Sequence variants of a minibinder against Cas2

The target is the bacterial CRISPR-associated endoribonuclease Cas2.

Target sequence: MYVIVVYDAAPKRGVKLMKFLRQHLNWVQNSVFEGELTESGFENLKHGIKDIINDKKDSVIYYRFDSQNYHDRGIIGVEKNEIDSFI

Starting binder sequence: MSKEQTQEIRDMLAELLNDLDREVNENPVVRAQKGKLSYQYFAAAMVVVLADGIFAYSSGLTSKTKEQTLASLKQKIKEGVALYEKYAKEN

Predicted starting complex, target first:
Amino acid sequence: MYVIVVYDAAPKRGVKLMKFLRQHLNWVQNSVFEGELTESGFENLKHGIKDIINDKKDSVIYYRFDSQNYHDRGIIGVEKNEIDSFI
Amino acid sequence: MSKEQTQEIRDMLAELLNDLDREVNENPVVRAQKGKLSYQYFAAAMVVVLADGIFAYSSGLTSKTKEQTLASLKQKIKEGVALYEKYAKEN
Repeated sequence: MYVIVVYDAAPKRGVKLMKFLRQHLNWVQNSVFEGELTESGFENLKHGIKDIINDKKDSVIYYRFDSQNYHDRGIIGVEKNEIDSFI
Repeated sequence: MSKEQTQEIRDMLAELLNDLDREVNENPVVRAQKGKLSYQYFAAAMVVVLADGIFAYSSGLTSKTKEQTLASLKQKIKEGVALYEKYAKEN
């Protein structure tokens, strides 16, 4: 499957998250990663994200492209308004 | 998902990110904000907009062609950059 990950996290957790994500995905720009994963690879990615973030303060949005019938968009942590304030 | 389908999504994202980079760099007010926290939020928000549009296209949630999708998202890039320019001038 193909995934895009966008996050908003406090600076120290953001650095940890960046270091973790770059082990599995390709860096695109600050707070943005993309790449191909297996189903088990994606589940492991989600667990690692949950271990790093504060789920009361941080937000990770993912887009999963598997096939037209199995595309998925989700959020780990809070749904943040700060990203939306500039749209 | 086929390698061809994956490459299409990657190509769309790359084209749109290149367009965003061009629009930012051609705007002196916005370009000057690079490195600020507000710019990082703006840049991430723009990627969410672009990813949402690609997701809708790839999922068959729209009747738009790929080219119509790209054109619509490039217009949103122009609008987002203009809104951030206004924010930057006011703050």

All structures and binding changes reflect a computational model's assessment of each variant rather than measurements.

Trial 1 combines the binder mutations K3L, I54V and F55R and is predicted to be severely damaging. In the starting design, which remains the parent sequence, K3 forms a salt bridge with target E36, I54 rests against target F65, and F55 lies among target Y63, F65, H71, D72 and R73. The variant cannot be placed reliably on the target. Arginine may suit this partly aromatic site poorly, but the trial does not separate the mutations.

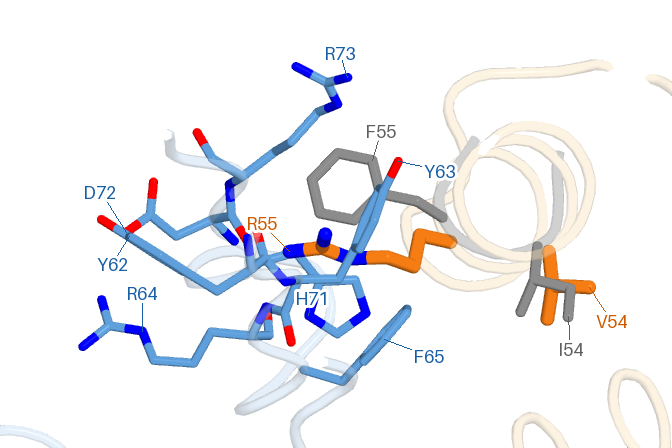
F55R and I54V overlaid on the parent pose near target Y63, F65, H71 and R73, with old side chains gray, new ones orange and target residues blue. Here and below, any dashes link polar atoms that lie close in one sampled model; some don't hold up in repeat predictions, and the text doesn't count them.

In trial 2, A45W, I54L and F55Q are predicted to be tolerated, with no gain to carry forward. W45 keeps the contact with target I83 and exchanges target I87 for E82, while L54 still meets target F65. Q55 retains target F65 and H71 and hydrogen bonds to the target backbone at R64 and D72, which may offset the loss of the aromatic ring.

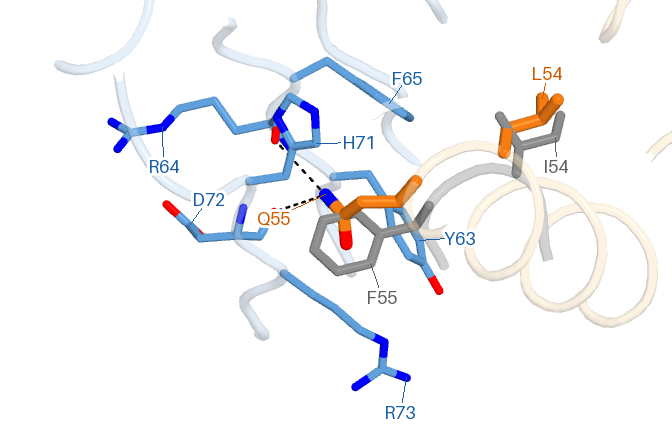
F55Q and I54L beside target R64, F65, H71 and D72.

A51Y, in trial 3, is predicted to destabilize the complex greatly. A51, in binder helix 3, sits against target Y63. The variant has no dependable bound model, and a likely explanation is that a phenol ring cannot fit in the space of a methyl group.

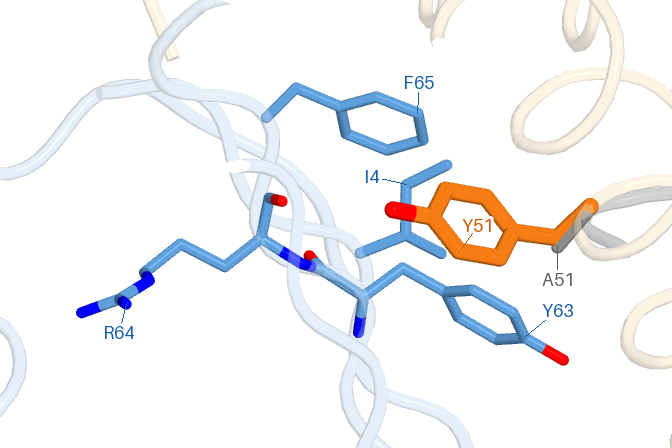
A51Y overlaid on the parent pose near target I4, Y63 and F65.

Trial 4 introduces R10Y, which is predicted to be highly damaging. R10, in binder helix 1, lies against target Y2 and forms a salt bridge with target E34. Tyrosine offers neither the charge nor the flexibility of arginine, which may be why the binder's placement becomes uncertain.

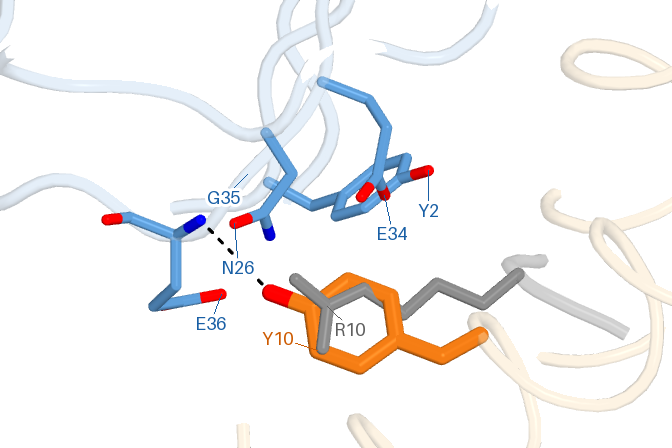
R10Y with target Y2, E34 and E36.

Trial 5 makes I54V alone, and it is predicted to destabilize the complex sharply. Valine shortens the side chain that meets target F65 by one carbon, and no reliable binding mode remains. That contact does not readily explain so large an effect, but the mutation could by itself account for the outcome of trial 1.

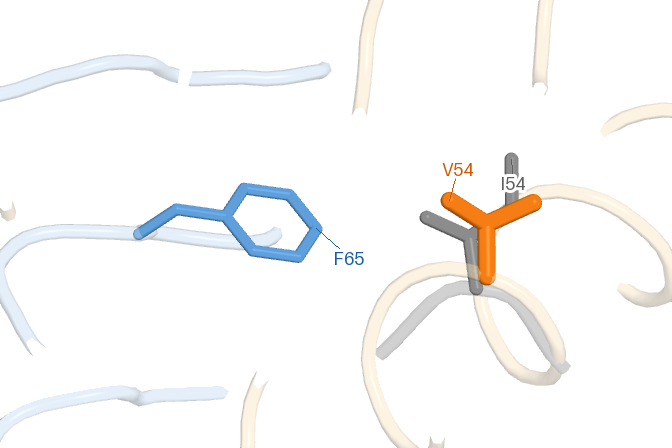
I54V overlaid on the parent pose beside target F65.

Together, R10P, A45E and L83I are predicted to be severely damaging in trial 6, leaving the bound arrangement unresolved. Proline cannot form the salt bridge to target E34 and may distort helix 1, while glutamate puts a charge where A45 meets the nonpolar target residues I83 and I87. L83, in helix 4, only grazes target F86 and I87. Each mutation's share is unknown.

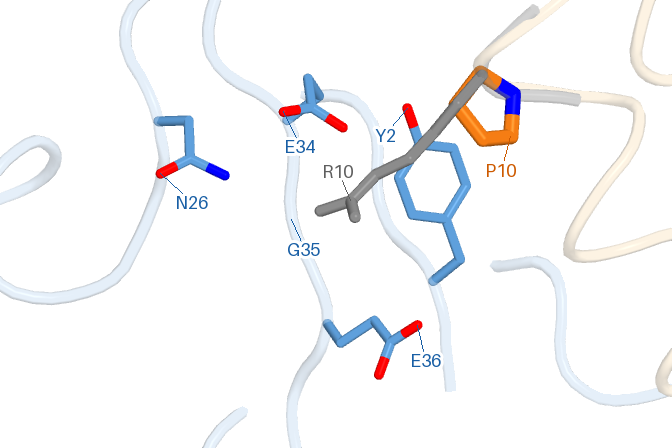
R10P overlaid on the parent pose near target Y2, E34 and E36.

Trial 7, with R10F, S38L and F42E, is predicted to destabilize the complex strongly. The variant, which has no trustworthy placement, lacks both the arginine that pairs with target E34 and the F42 ring that leans on target F86. Either loss could matter, as could the added bulk at binder position 38, where serine only brushes the same phenylalanine.

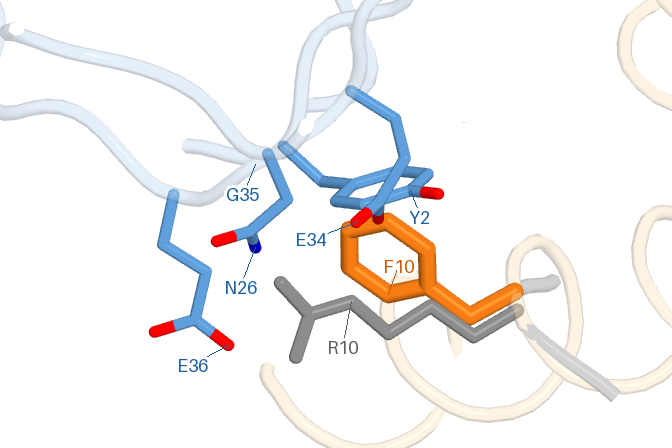
R10F overlaid on the parent pose near target Y2, E34 and E36.

In trial 8, the combination of I9V, D52L and S58L is predicted to be very damaging. In the parent sequence, I9 contacts target Y2 and F65, D52 hydrogen bonds to target Y63 and pairs with target R73, and S58 hydrogen bonds to target H71. Leucine side chains cannot make these polar interactions, although without a credible model of the complex the cause stays open.

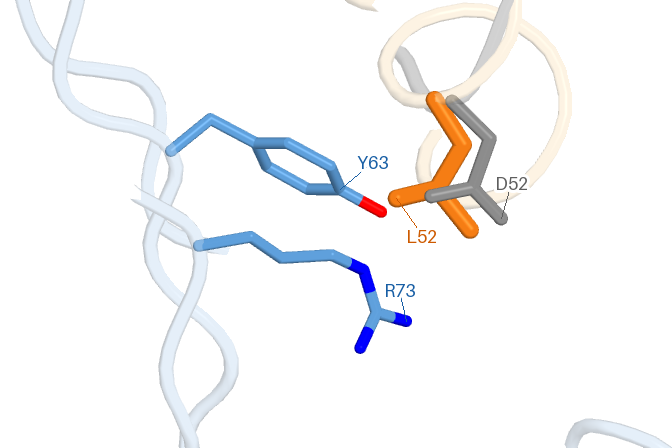
D52L overlaid on the parent pose beside target Y63 and R73.

T6K, in helix 1, is predicted to be damaging in trial 9. Like threonine, the lysine touches target Y2 and E36, and it adds a salt bridge to the latter. However, binder A45 loses target I87 and binder I54 loses target F65, suggesting that the new charge pair comes at the expense of packing elsewhere.

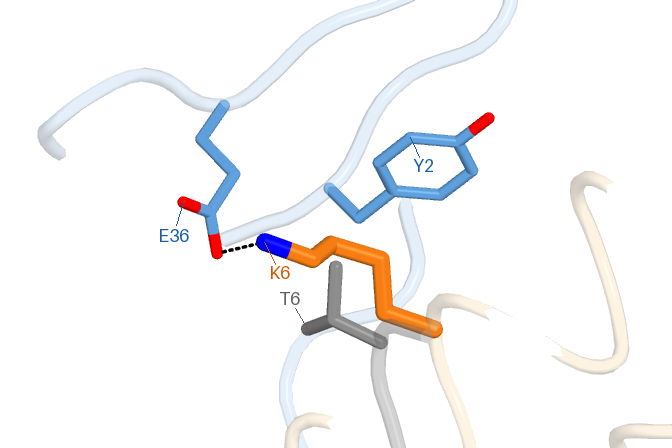
T6K with target Y2 and E36.

Trial 10 makes V48A, which is predicted to be tolerated but is not retained. Alanine preserves the backbone hydrogen bond to target Y63 and gives up the contact with target V6, while binder V49 loses target I87. Binder V47 now reaches target V6, perhaps compensating for its smaller neighbor.

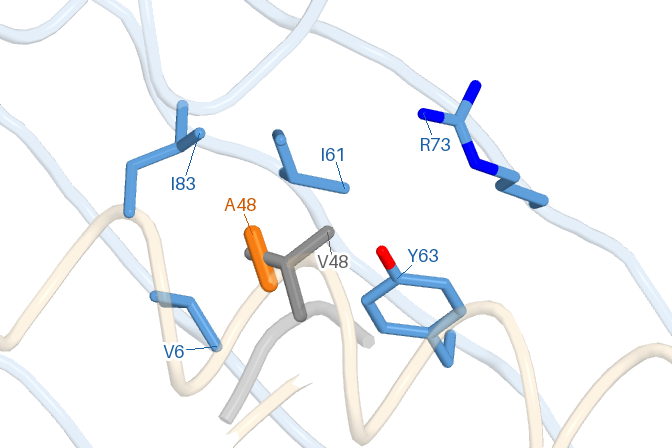
V48A among target V6, I61 and Y63.

In trial 11, I9Y is predicted to destabilize the complex severely. Binder I9 nestles against the rings of target Y2 and F65. A further ring may crowd this junction, although the variant's position is too uncertain to show it.

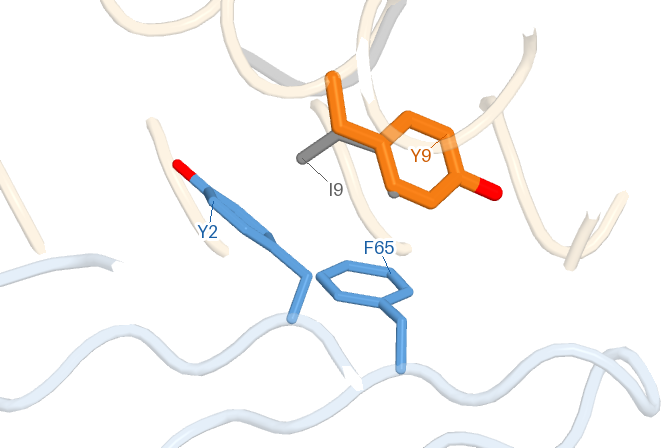
I9Y beside target Y2 and F65.

Trial 12 introduces Q40F in helix 3 and is predicted to be strongly damaging, with no well-defined complex. Binder Q40 hydrogen bonds to N30 in a target loop. Phenylalanine cannot do so and may be too bulky or nonpolar for this spot.

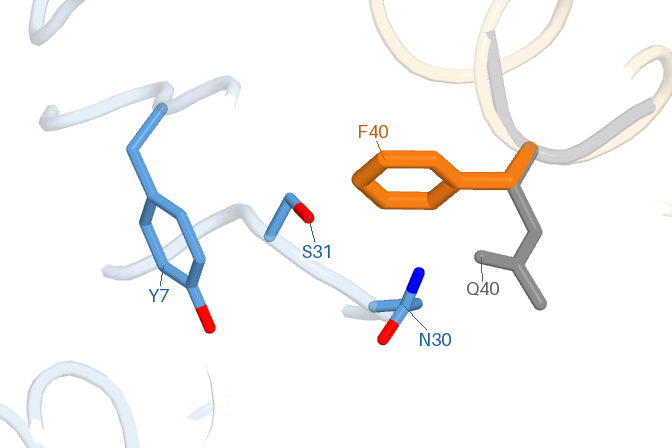
Q40F overlaid on the parent pose near target Y7, N30 and S31.

S59N, the mutation in trial 13, is predicted to destabilize the complex greatly. Serine rests against target H71, whereas asparagine only skims target D66, S67 and N69. Binder V48 also loses its backbone hydrogen bond to target Y63, F55 loses target D72, and S58 loses target F65. The larger side chain thus appears to unseat much of helix 3.

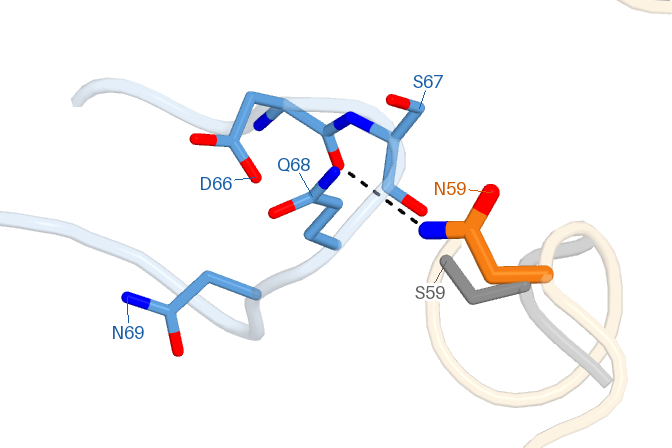
S59N near target D66, S67 and N69, with the parent binder overlaid on the variant's pose.

In trial 14, the charge reversal R10E is predicted to be damaging. Glutamate keeps the contact with target Y2 but loses the salt bridge to target E34 and sits near the similarly charged target E36. The penalty is smaller than for R10Y, possibly because a flexible chain still fits where a ring does not. The starting design is still the parent sequence.

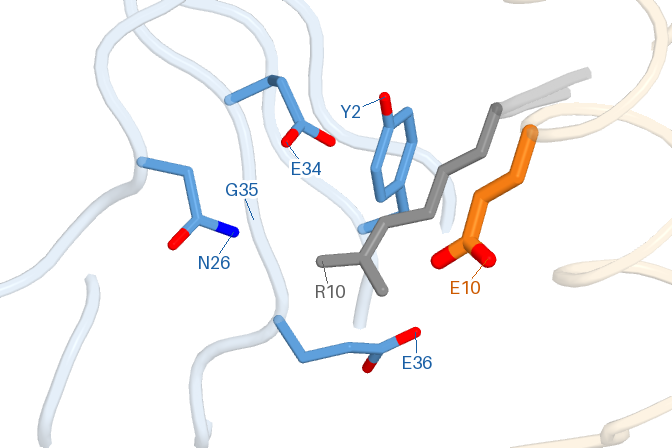
R10E with target Y2, E34 and E36.

Trial 15 combines S38V, A44S and S58A, all in helix 3, and is predicted to stabilize the complex, making this variant the parent sequence. V38 settles against target F86, which serine scarcely reaches, and S44 lightly touches target V6, Y7, D8 and S31. A58 loses the side-chain hydrogen bond to target H71 but keeps the backbone one, along with its contact with target F65. Among other shifts, binder L17 gains target V28 and Q29, while binder A45, I54 and Y87 lose target I87, F65 and F86, respectively. The new nonpolar contacts may outweigh these losses, but no single mutation can be credited.

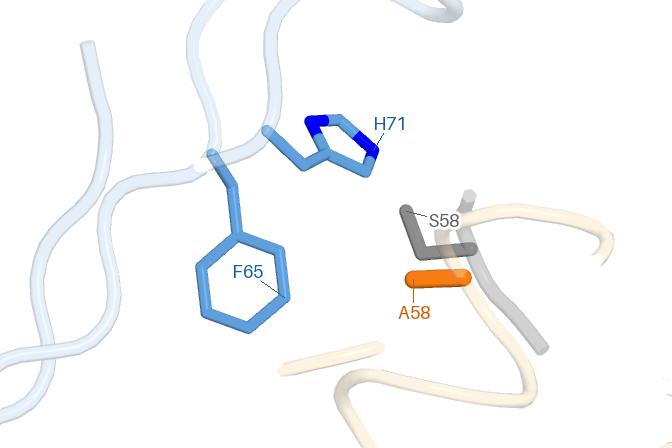
S58A beside target F65 and H71.

Q5K, D21E and L83A are predicted to be tolerated in trial 16, and the parent sequence is unchanged. Binder Q5 has only a marginal contact with target Q68, D21 has no persistent partner, and L83 touches target I87. None of the replacements engages the target consistently, so these positions seem peripheral.

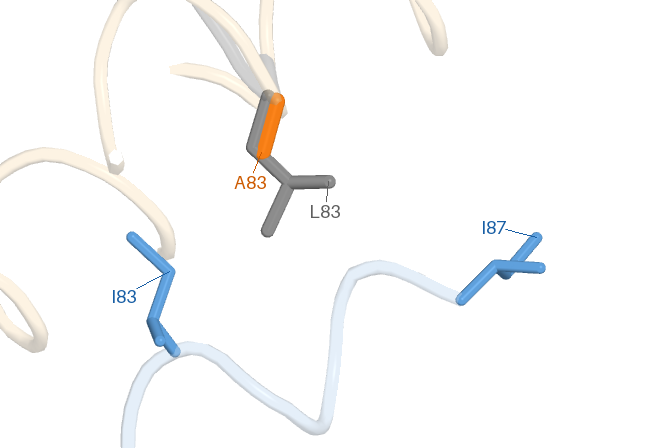
L83A near target I83 and I87.

Trial 17 brings together I9M, V48W and Y84W and is predicted to be highly damaging. In the parent sequence, I9 meets target Y2 and F65, V48 meets target V6 and I61, and Y84 meets target F86. The variant finds no convincing placement. Tryptophan at position 48 may be too large to lie against the target's strands, though the other mutations could contribute.

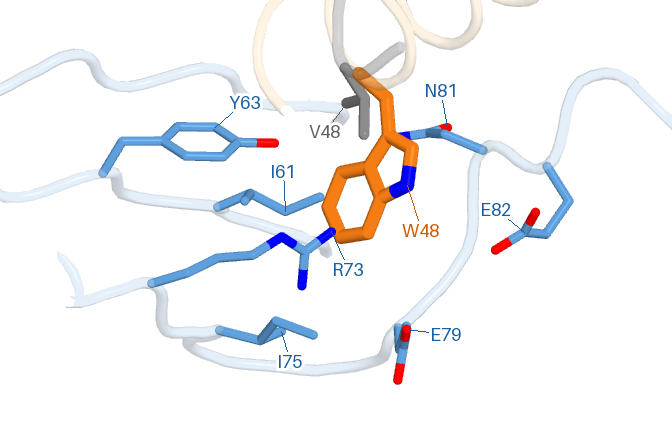
V48W overlaid on the parent pose near target I61, Y63 and R73.

In trial 18, Y41K is predicted to be advantageous and joins the parent sequence. Like tyrosine, the lysine contacts target F86, and it also forms a salt bridge with target D8. This pairing apparently outweighs any repulsion from nearby target K80.

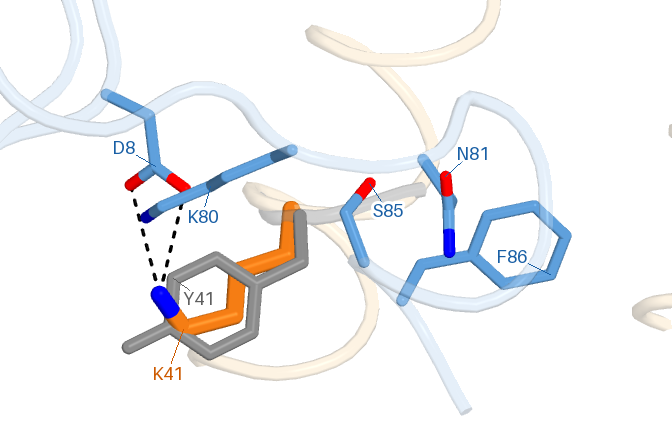
Y41K with target D8, K80 and F86.

V47S, in trial 19, is predicted to stabilize the complex and is kept. Valine contacts target V6 and V32, whereas serine touches only the former. Binder L13 and L17 now reach target V32, and binder N18 hydrogen bonds to target Q29. The smaller side chain on helix 3 may let helix 1 approach the target more closely.

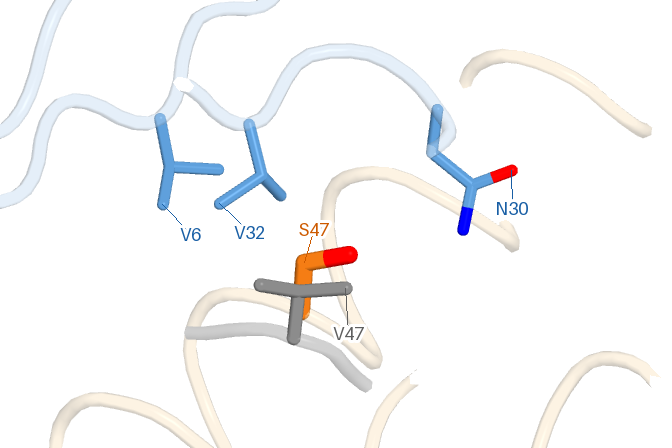
V47S near target V6, N30 and V32.

The best design overall carries S38V, Y41K, A44S, V47S and S58A. Its interface is modelled with confidence and is predicted to be far more favorable than that of the starting design.

Final binder sequence: MSKEQTQEIRDMLAELLNDLDREVNENPVVRAQKGKLVYQKFASAMSVVLADGIFAYASGLTSKTKEQTLASLKQKIKEGVALYEKYAKEN

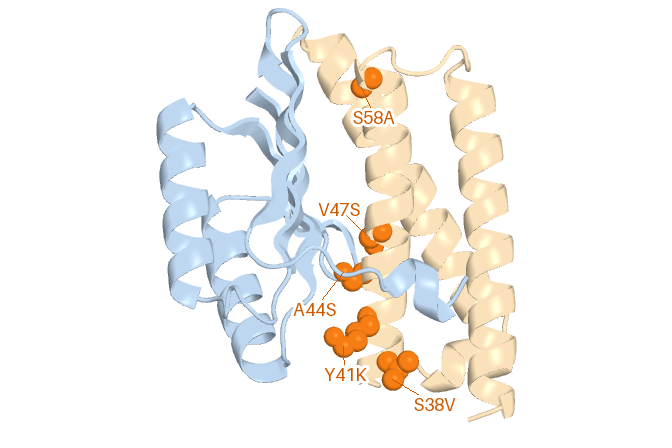
The final complex, with the target pale blue, the binder pale orange and side chains that differ from the start as orange spheres.

Against Cas2, the predictions favor a binder that lays helices 1 and 3 closely over the target's strands. On helix 1, they favor threonine at position 6, isoleucine at 9 against target Y2 and F65, and arginine at 10 to pair with target E34, with L13 and L17 covering target V32. On helix 3, they favor lysine at 41 for target D8 and small side chains at 47, 51 and 59. Binder V38 and Y84 cover target F86, D52 engages target Y63 and R73, and F55 fills the site around target F65 and H71, although no single mutation isolates their contributions.

The predictions disfavor aromatic replacements at binder positions 9, 10, 40 and 51, lysine at 6, a negative charge at 10, valine at 54 and asparagine at 59. More generally, they favor complementary charges where the surrounding packing is preserved, and compact side chains where the helices come closest to the target.